Designing a nanobody against a DUF1653 domain-containing protein from Bacillota

Target sequence: MRDLPQAHEIWRHFKNNMYEIITIAEHTETGEKFVIYKALQDTMKTYARPLKDFMSEVDKAKYPKADQDFRFVKVK

Starting nanobody (VHH) binder, numbered sequentially along the chain: EVQLVESGGGVVQPGGSLRLSCAASGFTISNYNLYWYRQAAGIERELIASILTDGKTGYVDSVKGRFTISRDNSENTMYLQMNSLRAEDTGLYYCTALEVRGLRGRSGTGNLYWGQGTLVTVSS

The two are predicted to dock like this:
């Protein structure tokens, strides 16, 4: 099981976009954890994604040529 | 040995201009996304501009329209043209290079290099 994202780490999405981790936040009503991260391209927006989804594997049926097994991998 | 070396920093009055350079050695920048960060004293570093391998650029709102990032792969160098400088632009400016993996399907991690920084001071 992979270590959780930590602030300032750089992670790569399997479509090659890059992101910097801000923090992991918790939804106050559901307790669900979200990764908060900033895009390192385009308008450099901040996003929230469920932690389970962020740490999940690429759907290989939909993306059989993806060159990484996980949707996001730590680069640095 | 891999290096990124920033230059072009200095002291300038508000409204002035500076051009920063980031020269790479020990690797070629062609397969790297390139970025400028800045850091004022006592504040977290801030990503301010990006230029991708295909030349596509990105900026934070605070510098958009005033700063222009560019790259010259033949000179292995990236630039930041800074116009209409303001006091809040004061800080240490760093370049970074982040390796973009293409369709080759090799290992999951790429290289990430940081420069040492060049100081920009905007004062009246």
């Amino acid at each position: 099981m992979r270590d959780l994202p930590q602030a300032h780490e750089i992670w790569r999405h399997f479509k090659n976009n890059m992101y910097e981790i801000i923090t992991i936040a918790e939804h106050t009503e559901t307790g669900e954890k979200f990764v908060i991260y900033k895009a390192l391209q385009d308008t450099m927006k901040t996003y929230a994604r469920p932690l389970k989804d962020f740490m999940s594997e690429v759907d290989k049926a939909k993306y059989p040529k993806a060159d990484q097994d996980f949707r996001f991998v730590k680069v640095k | 040995e891999v290096q990124l070396v920033e230059s072009g920093g200095g002291v300038v009055q508000p409204g002035g201009s500076l051009r920063l350079s980031c020269a790479a050695s020990g690797f070629t920048i062609s397969n790297y996304n390139l970025y400028w960060y800045r850091q004022a004293a006592g504040i977290e570093r801030e990503l301010i501009a990006s230029i991708l391998t295909d030349g596509k650029t990105g900026y934070v709102d605070s510098v958009k329209g005033r700063f222009t990032i560019s790259r010259d792969n033949s000179e292995n160098t990236m630039y930041l043209q800074m116009n209409s400088l303001r006091a809040e632009d004061t800080g240490l400016y760093y370049c970074t290079a982040l390796e973009v993996r293409g369709l080759r399907g090799r290992s999951g991690t790429g290289n990430l290099y940081w420069g040492q920084g060049t100081l920009v001071t905007v004062s009246s």

Every structure and binding outcome here is a prediction from modeled complexes of target and binder, not a measurement.

1. Does the binder bind the target better with Gly110Ala in CDR3? Prediction: Yes, far better. The glycine only grazes target Val75 and Lys76, whereas the alanine rests against Val75 and forms a backbone-to-backbone hydrogen bond with it. The added methyl group may both supply a nonpolar contact and steady the loop beside this target strand. The binder also shifts, taking its Arg101 away from the like charge of target Arg12 and giving up a hydrogen bond from its Gly108 backbone to that arginine. This mutant becomes the parent sequence.

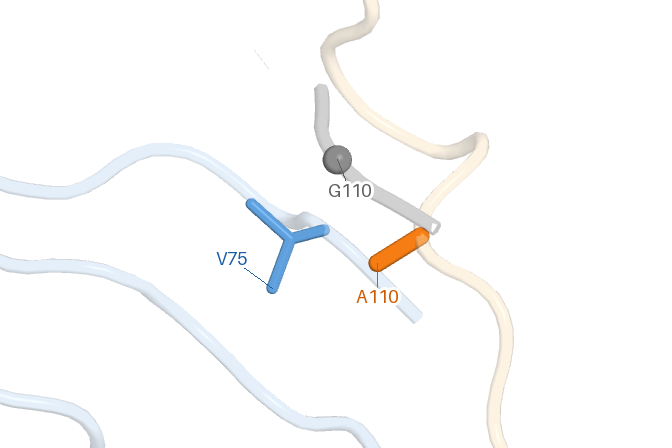
Gly110Ala beside target Val75, with the old side chain in gray, the new one in orange and the target in blue. These views use one predicted model apiece and draw its polar contacts as dashes; a bond that most other predictions lack is treated as absent in the text.

2. What does Tyr35Trp in CDR1 do to the strength of the complex? Prediction: It weakens it greatly. Both rings lie against target Leu40 and hydrogen-bond to its backbone, and tryptophan also reaches target Met18. However, the binder moves. It gains contacts with target His8, its Leu98 trades target Ile10 for Val75, and its Ala110 loses both links to Val75. The larger ring probably fits only at the expense of more useful contacts, and the parent sequence stays.

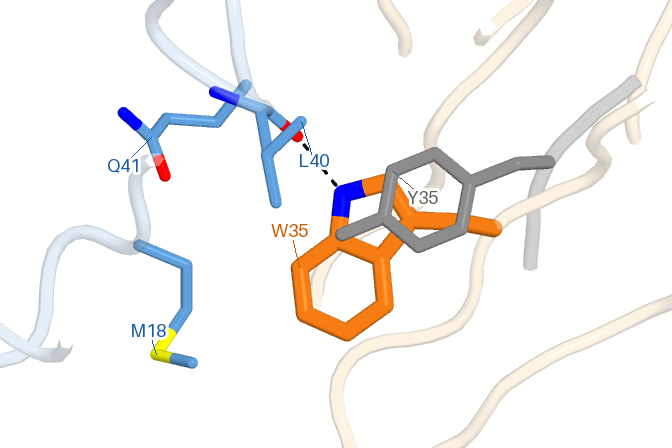
Tyr35Trp with target Met18, Leu40 and Gln41.

3. Is Thr57Val in CDR2 with Ala110Gly in CDR3 something I'd regret ordering? Prediction: Probably; binding gets much worse. Binder position 57 has no lasting contact with the target as either residue, while glycine at 110 loses the packing and backbone hydrogen bond with target Val75. Since Gly110Ala alone brings a large predicted gain, reversing it is the likely cause. Neither replacement is kept.

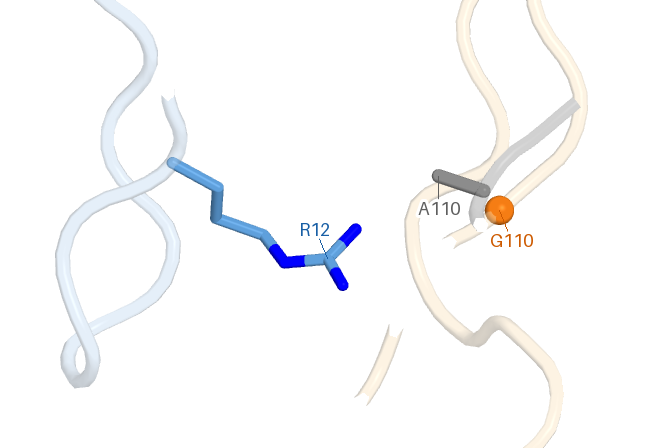
Ala110Gly near target Arg12, with the old binder laid onto the new pose.

4. Does the binder bind better with Gly105Ser and Leu112Glu, both in CDR3? Prediction: Yes, better. Binder position 105 has no steady partner before or after. At 112, glutamate keeps leucine's contact with target Lys76 and adds a salt bridge to it. That charge pairing is a plausible source of the gain, though the two replacements are not separated here. Elsewhere, binder Leu103 meets target Asp67, and binder Tyr35 loses its hydrogen bond to target Leu40. Both replacements enter the parent sequence.

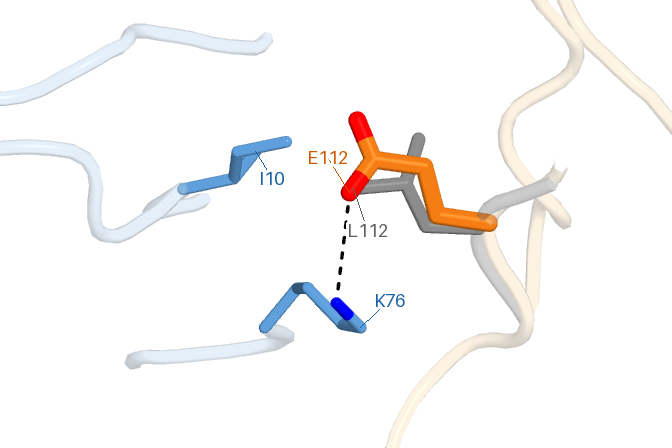
Leu112Glu with target Ile10 and Lys76.

5. What do Gly102Phe and Thr109Val in CDR3 do to the strength of the complex? Prediction: They weaken it. Phenylalanine reaches target Asp67 from a previously unengaged position, but binder Leu103 loses its own contact with that aspartate. Meanwhile, threonine's contact with target Lys76 gives way to a valine that only brushes target Val75. The new contact apparently fails to repay the losses, and either replacement could be responsible. Both are dropped.

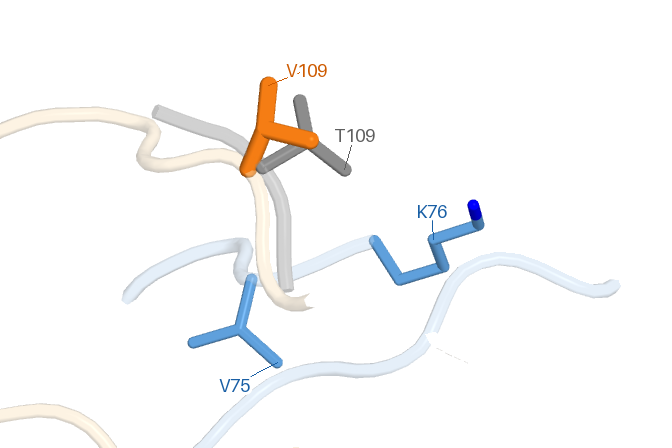
Thr109Val with target Val75 and Lys76.

6. Would I regret ordering Glu99Asp with Glu112Leu, both in CDR3? Prediction: Probably; binding gets far worse. In the parent sequence, Glu99 has no stable target contact, while Glu112 forms the salt bridge with target Lys76. The mutant cannot be placed reliably on the target, so its contacts are unknown. Leucine cannot pair with a charge, which suggests a cause, but shortening residue 99 might also disturb the loop. The parent sequence stands.

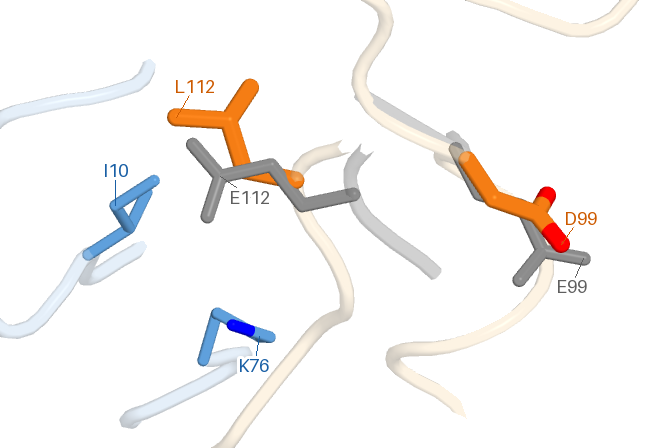
Glu112Leu and Glu99Asp laid onto the earlier pose, with target Ile10 and Lys76.

7. Does the binder bind better with Tyr35Ala in CDR1 and Ser50His in CDR2? Prediction: No, far worse. Before the change, binder Tyr35 leans on target Leu40, and binder Ser50 skims target Leu40, Gln41, Asp42 and Met44. Afterward, no dependable arrangement of the complex emerges. Removing the tyrosine ring may leave a gap, and histidine may crowd the target loop, but the effects cannot be told apart. Neither is carried forward.

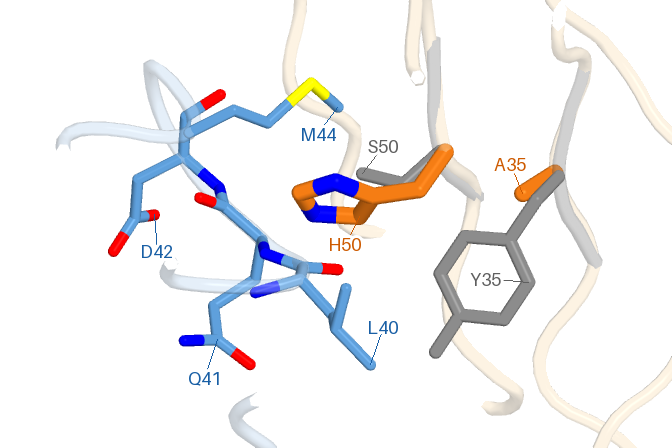
Ser50His and Tyr35Ala laid onto the earlier pose, with target Leu40, Gln41, Asp42 and Met44.

8. What does Leu98Thr in CDR3 do to the strength of the complex? Prediction: It weakens it sharply. Leucine sits against target Ile10 and Met18, nonpolar residues on the target's strands. With threonine, the binder's placement becomes uncertain. A shorter side chain bearing a hydroxyl probably covers this hydrophobic patch poorly, so leucine stays.

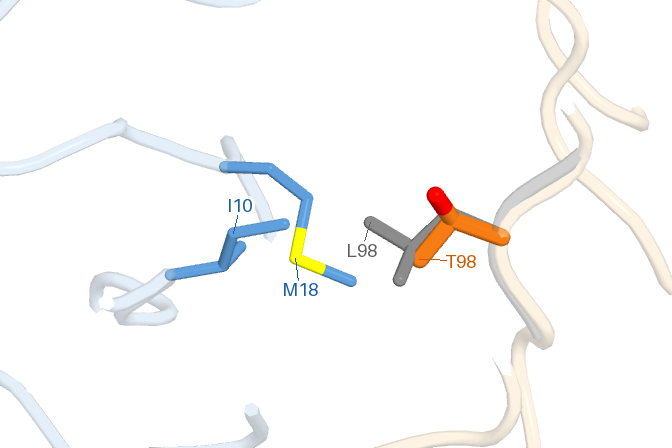
Leu98Thr laid onto the earlier pose, with target Ile10 and Met18.

9. Is Ser50Trp in CDR2 something I'd regret ordering, binding-wise? Prediction: Probably; binding gets much worse. The small serine lies just within reach of target Leu40, Gln41, Asp42 and Met44, and the tryptophan mutant finds no convincing fit. The likeliest reading is that there is too little room beside this loop for a bulky double ring: light contact need not mean a cavity waiting to be filled. Serine is retained.

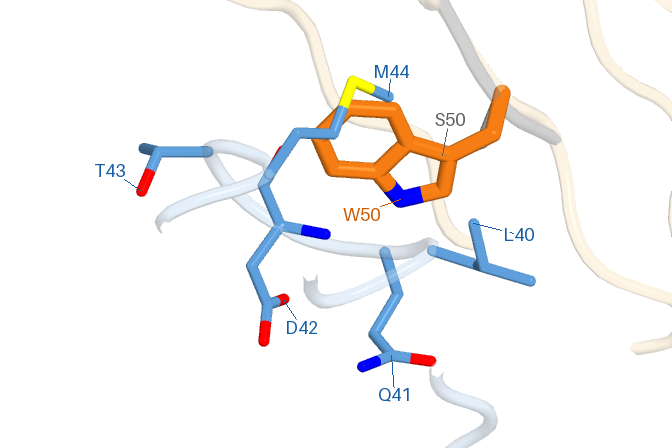
Ser50Trp laid onto the earlier pose, with target residues Leu40 through Met44.

10. Does the binder bind better with Tyr59Ser in CDR2? Prediction: No, about the same. Tyrosine and serine make the same backbone-to-backbone hydrogen bond with target Asp42. That bond uses no side-chain atoms, which may explain why a small polar residue can stand in for the ring. With nothing gained, the parent sequence keeps Tyr59.

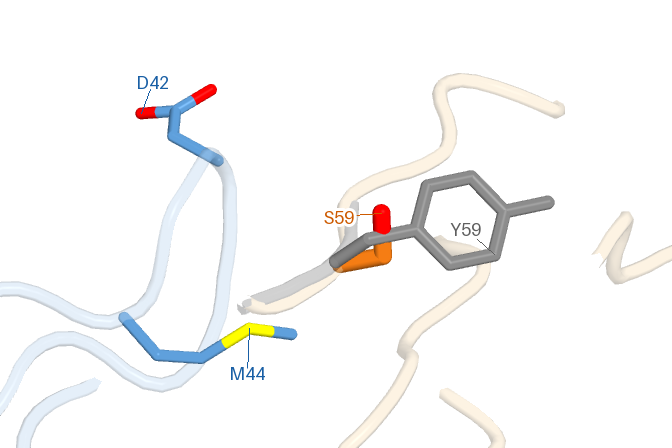
Tyr59Ser with target Asp42 and Met44.

11. What does Glu112Tyr in CDR3 do to the strength of the complex? Prediction: It weakens it greatly. Tyrosine still touches target Lys76 and also reaches target Ile10, but the salt bridge disappears, as does binder Leu103's contact with target Asp67. Because this replacement comes alone, it suggests that a negative charge beside Lys76 is worth more than extra nonpolar contact. Glutamate stays.

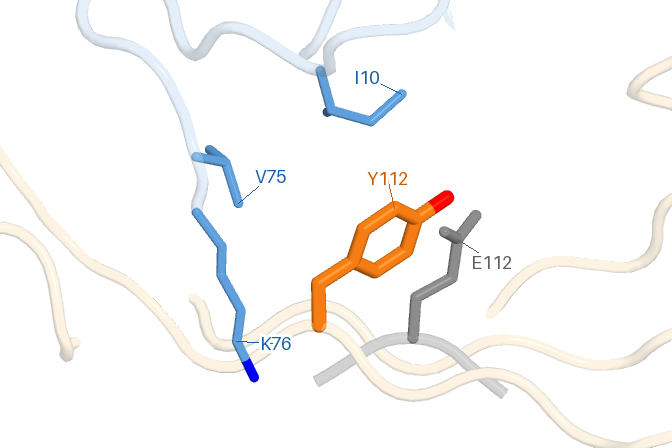
Glu112Tyr with target Ile10, Val75 and Lys76.

12. Would I regret ordering Tyr59Ile in CDR2? Prediction: Probably; binding gets worse. The backbone hydrogen bond with target Asp42 is present before and after, so the contacts do not explain the decline. One possibility is that a wholly nonpolar, branched side chain suits this spot less well than one with a polar group. The replacement is discarded.

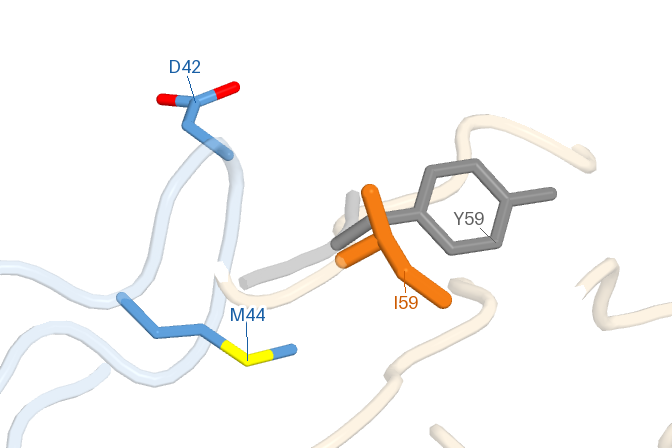
Tyr59Ile with target Asp42 and Met44.

13. Does the binder bind better with Leu52Trp in CDR2 and Glu112Tyr in CDR3? Prediction: No, far worse. In the parent sequence, Leu52 rests on target Gln41 and Glu112 pairs with target Lys76; the mutant's position is too uncertain to assign contacts. Glu112Tyr causes a large predicted loss by itself, so all that can be said of Leu52Trp is that it fails to rescue it. Neither is adopted.

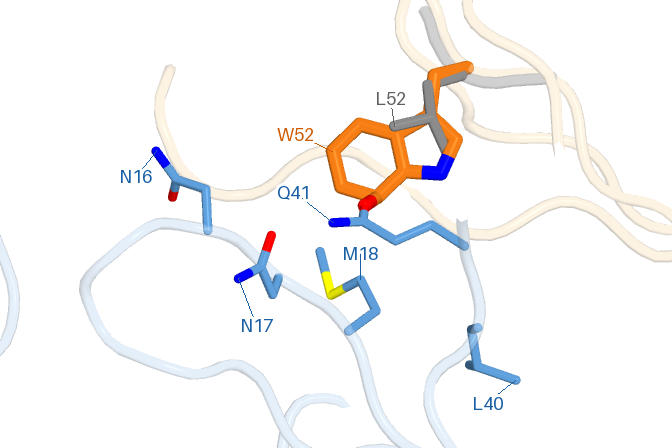
Leu52Trp with target Asn16, Asn17, Met18, Leu40 and Gln41.

14. What does Tyr59Asp in CDR2 do to the strength of the complex? Prediction: Nothing notable. Aspartate preserves the backbone hydrogen bond with target Asp42, and binder Lys56 gains a salt bridge to that same residue. Placing a negative charge near Asp42 might offset the new pairing, or the pairing may simply be worth little. The parent sequence is unchanged.

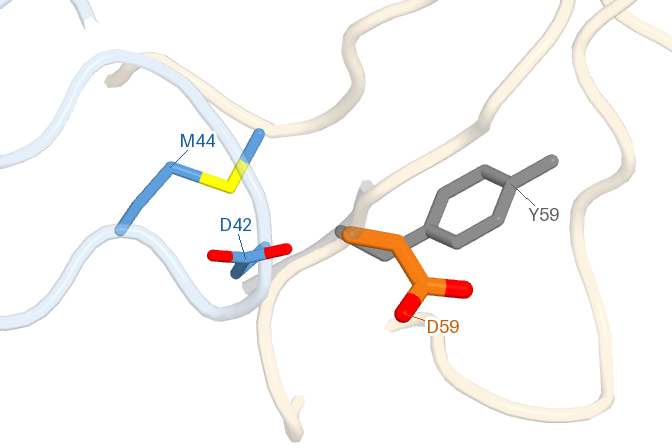
Tyr59Asp with target Asp42 and Met44.

15. Is Thr109Arg with Glu112Leu, both in CDR3, something I'd regret ordering? Prediction: Probably; binding gets far worse. Both original residues contact target Lys76. Leucine still does, but without the salt bridge, while arginine brings a positive charge close to the lysine. Trading attraction for repulsion probably explains the loss, although each replacement's share is unknown. Binder Tyr35 regains its hydrogen bond to the target Leu40 backbone, which does not compensate. The mutant is set aside.

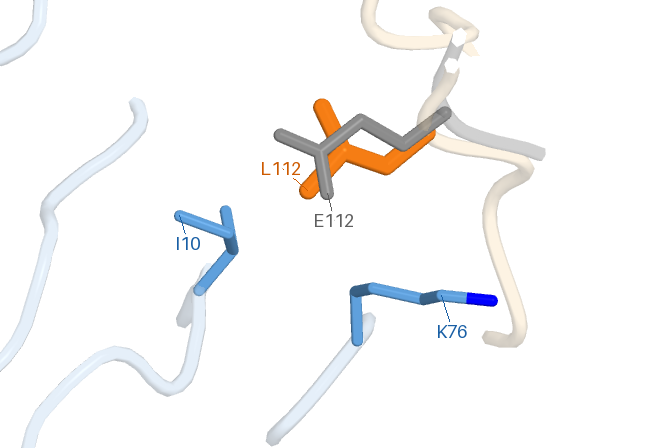
Glu112Leu with target Ile10 and Lys76.

16. Does the binder bind better with Gly58Lys and Tyr59His in CDR2? Prediction: No, much worse. Binder Gly58 lightly touches target Asp42 and Met44, right beside the backbone hydrogen bond from binder Tyr59 to Asp42. The mutant yields no trustworthy model of the complex. A long lysine might obstruct this close approach or reshape the binder's backbone, but histidine could contribute too. Both are rejected.

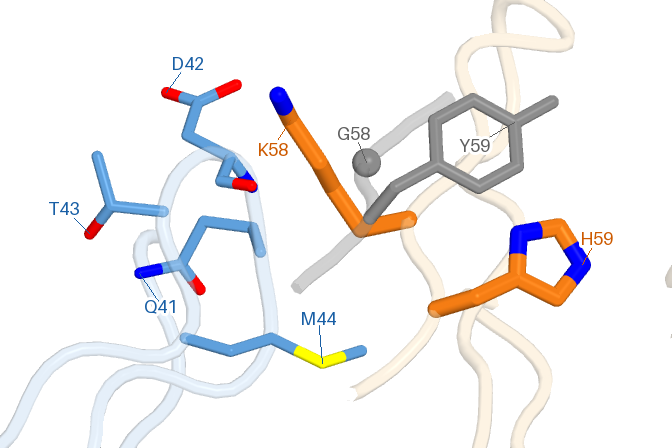
Gly58Lys and Tyr59His laid onto the earlier pose, with target Gln41, Asp42, Thr43 and Met44.

17. What does Leu52Met in CDR2 do to the strength of the complex? Prediction: It weakens it. Either side chain lies against target Gln41, and the only contact lost is elsewhere, between binder Leu103 and target Asp67. The more flexible methionine may seat the binder less firmly, though the local contacts offer no clear reason. Leucine remains.

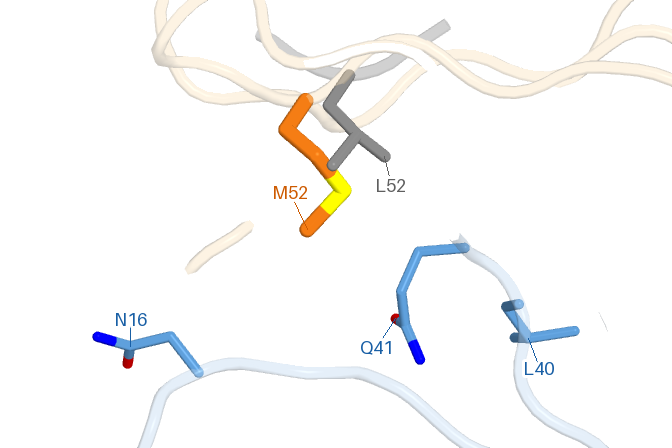
Leu52Met with target Asn16, Leu40 and Gln41.

18. Would I regret ordering Tyr59Leu in CDR2? Prediction: Probably; binding gets worse. The backbone hydrogen bond with target Asp42 again survives, leaving the loss unexplained by contacts. Leucine behaves like isoleucine, whereas serine and aspartate match tyrosine, which suggests that this position disfavors purely aliphatic side chains. The parent sequence is kept.

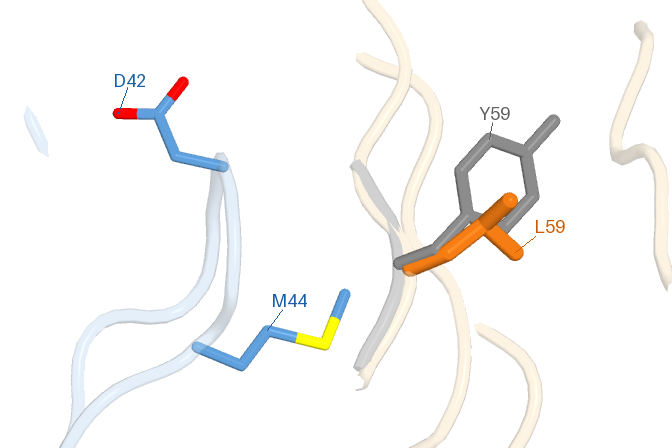
Tyr59Leu with target Asp42 and Met44.

The best design overall is mutant 4, which carries Gly105Ser, Gly110Ala and Leu112Glu. It is predicted to bind far better than the starting nanobody, with moderate confidence in the modeled interface.

Final sequence: EVQLVESGGGVVQPGGSLRLSCAASGFTISNYNLYWYRQAAGIERELIASILTDGKTGYVDSVKGRFTISRDNSENTMYLQMNSLRAEDTGLYYCTALEVRGLRSRSGTANEYWGQGTLVTVSS

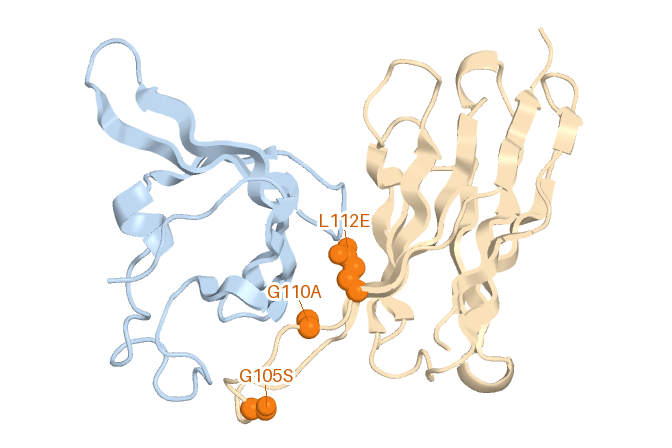
The whole final complex, with the target in pale blue, the binder in pale orange and the side chains that differ from the start as orange spheres.

What does this target want from a binder? Along the target strand bearing Val75 and Lys76, the predictions favor alanine over glycine at binder position 110, where it packs and hydrogen-bonds with Val75, and a negatively charged glutamate at 112 to pair with Lys76. Every mutant that gives up this glutamate is predicted to bind far worse. Binder Thr109 also touches Lys76, and a positive charge there looks unwise, though it is tried only with another replacement. Over target Ile10 and Met18, the predictions strongly favor the binder's hydrophobic Leu98 over the smaller, polar threonine.

At the target loop from Leu40 to Met44, the predictions favor preserving the existing fit: binder Tyr35 on Leu40, binder Leu52 on Gln41 and a small serine at binder position 50. They argue against tryptophan at 35 or 50, against methionine at 52 and, less certainly, against lysine in place of Gly58. The binder's framework residues Leu47 and Val60 add nonpolar contact with this loop but are never varied. Binder position 59 holds target Asp42 through its backbone and accepts tyrosine, serine or aspartate, while leucine and isoleucine are best avoided. Overall, the predictions favor matched charge and a close backbone fit over extra contacts made by bulkier side chains.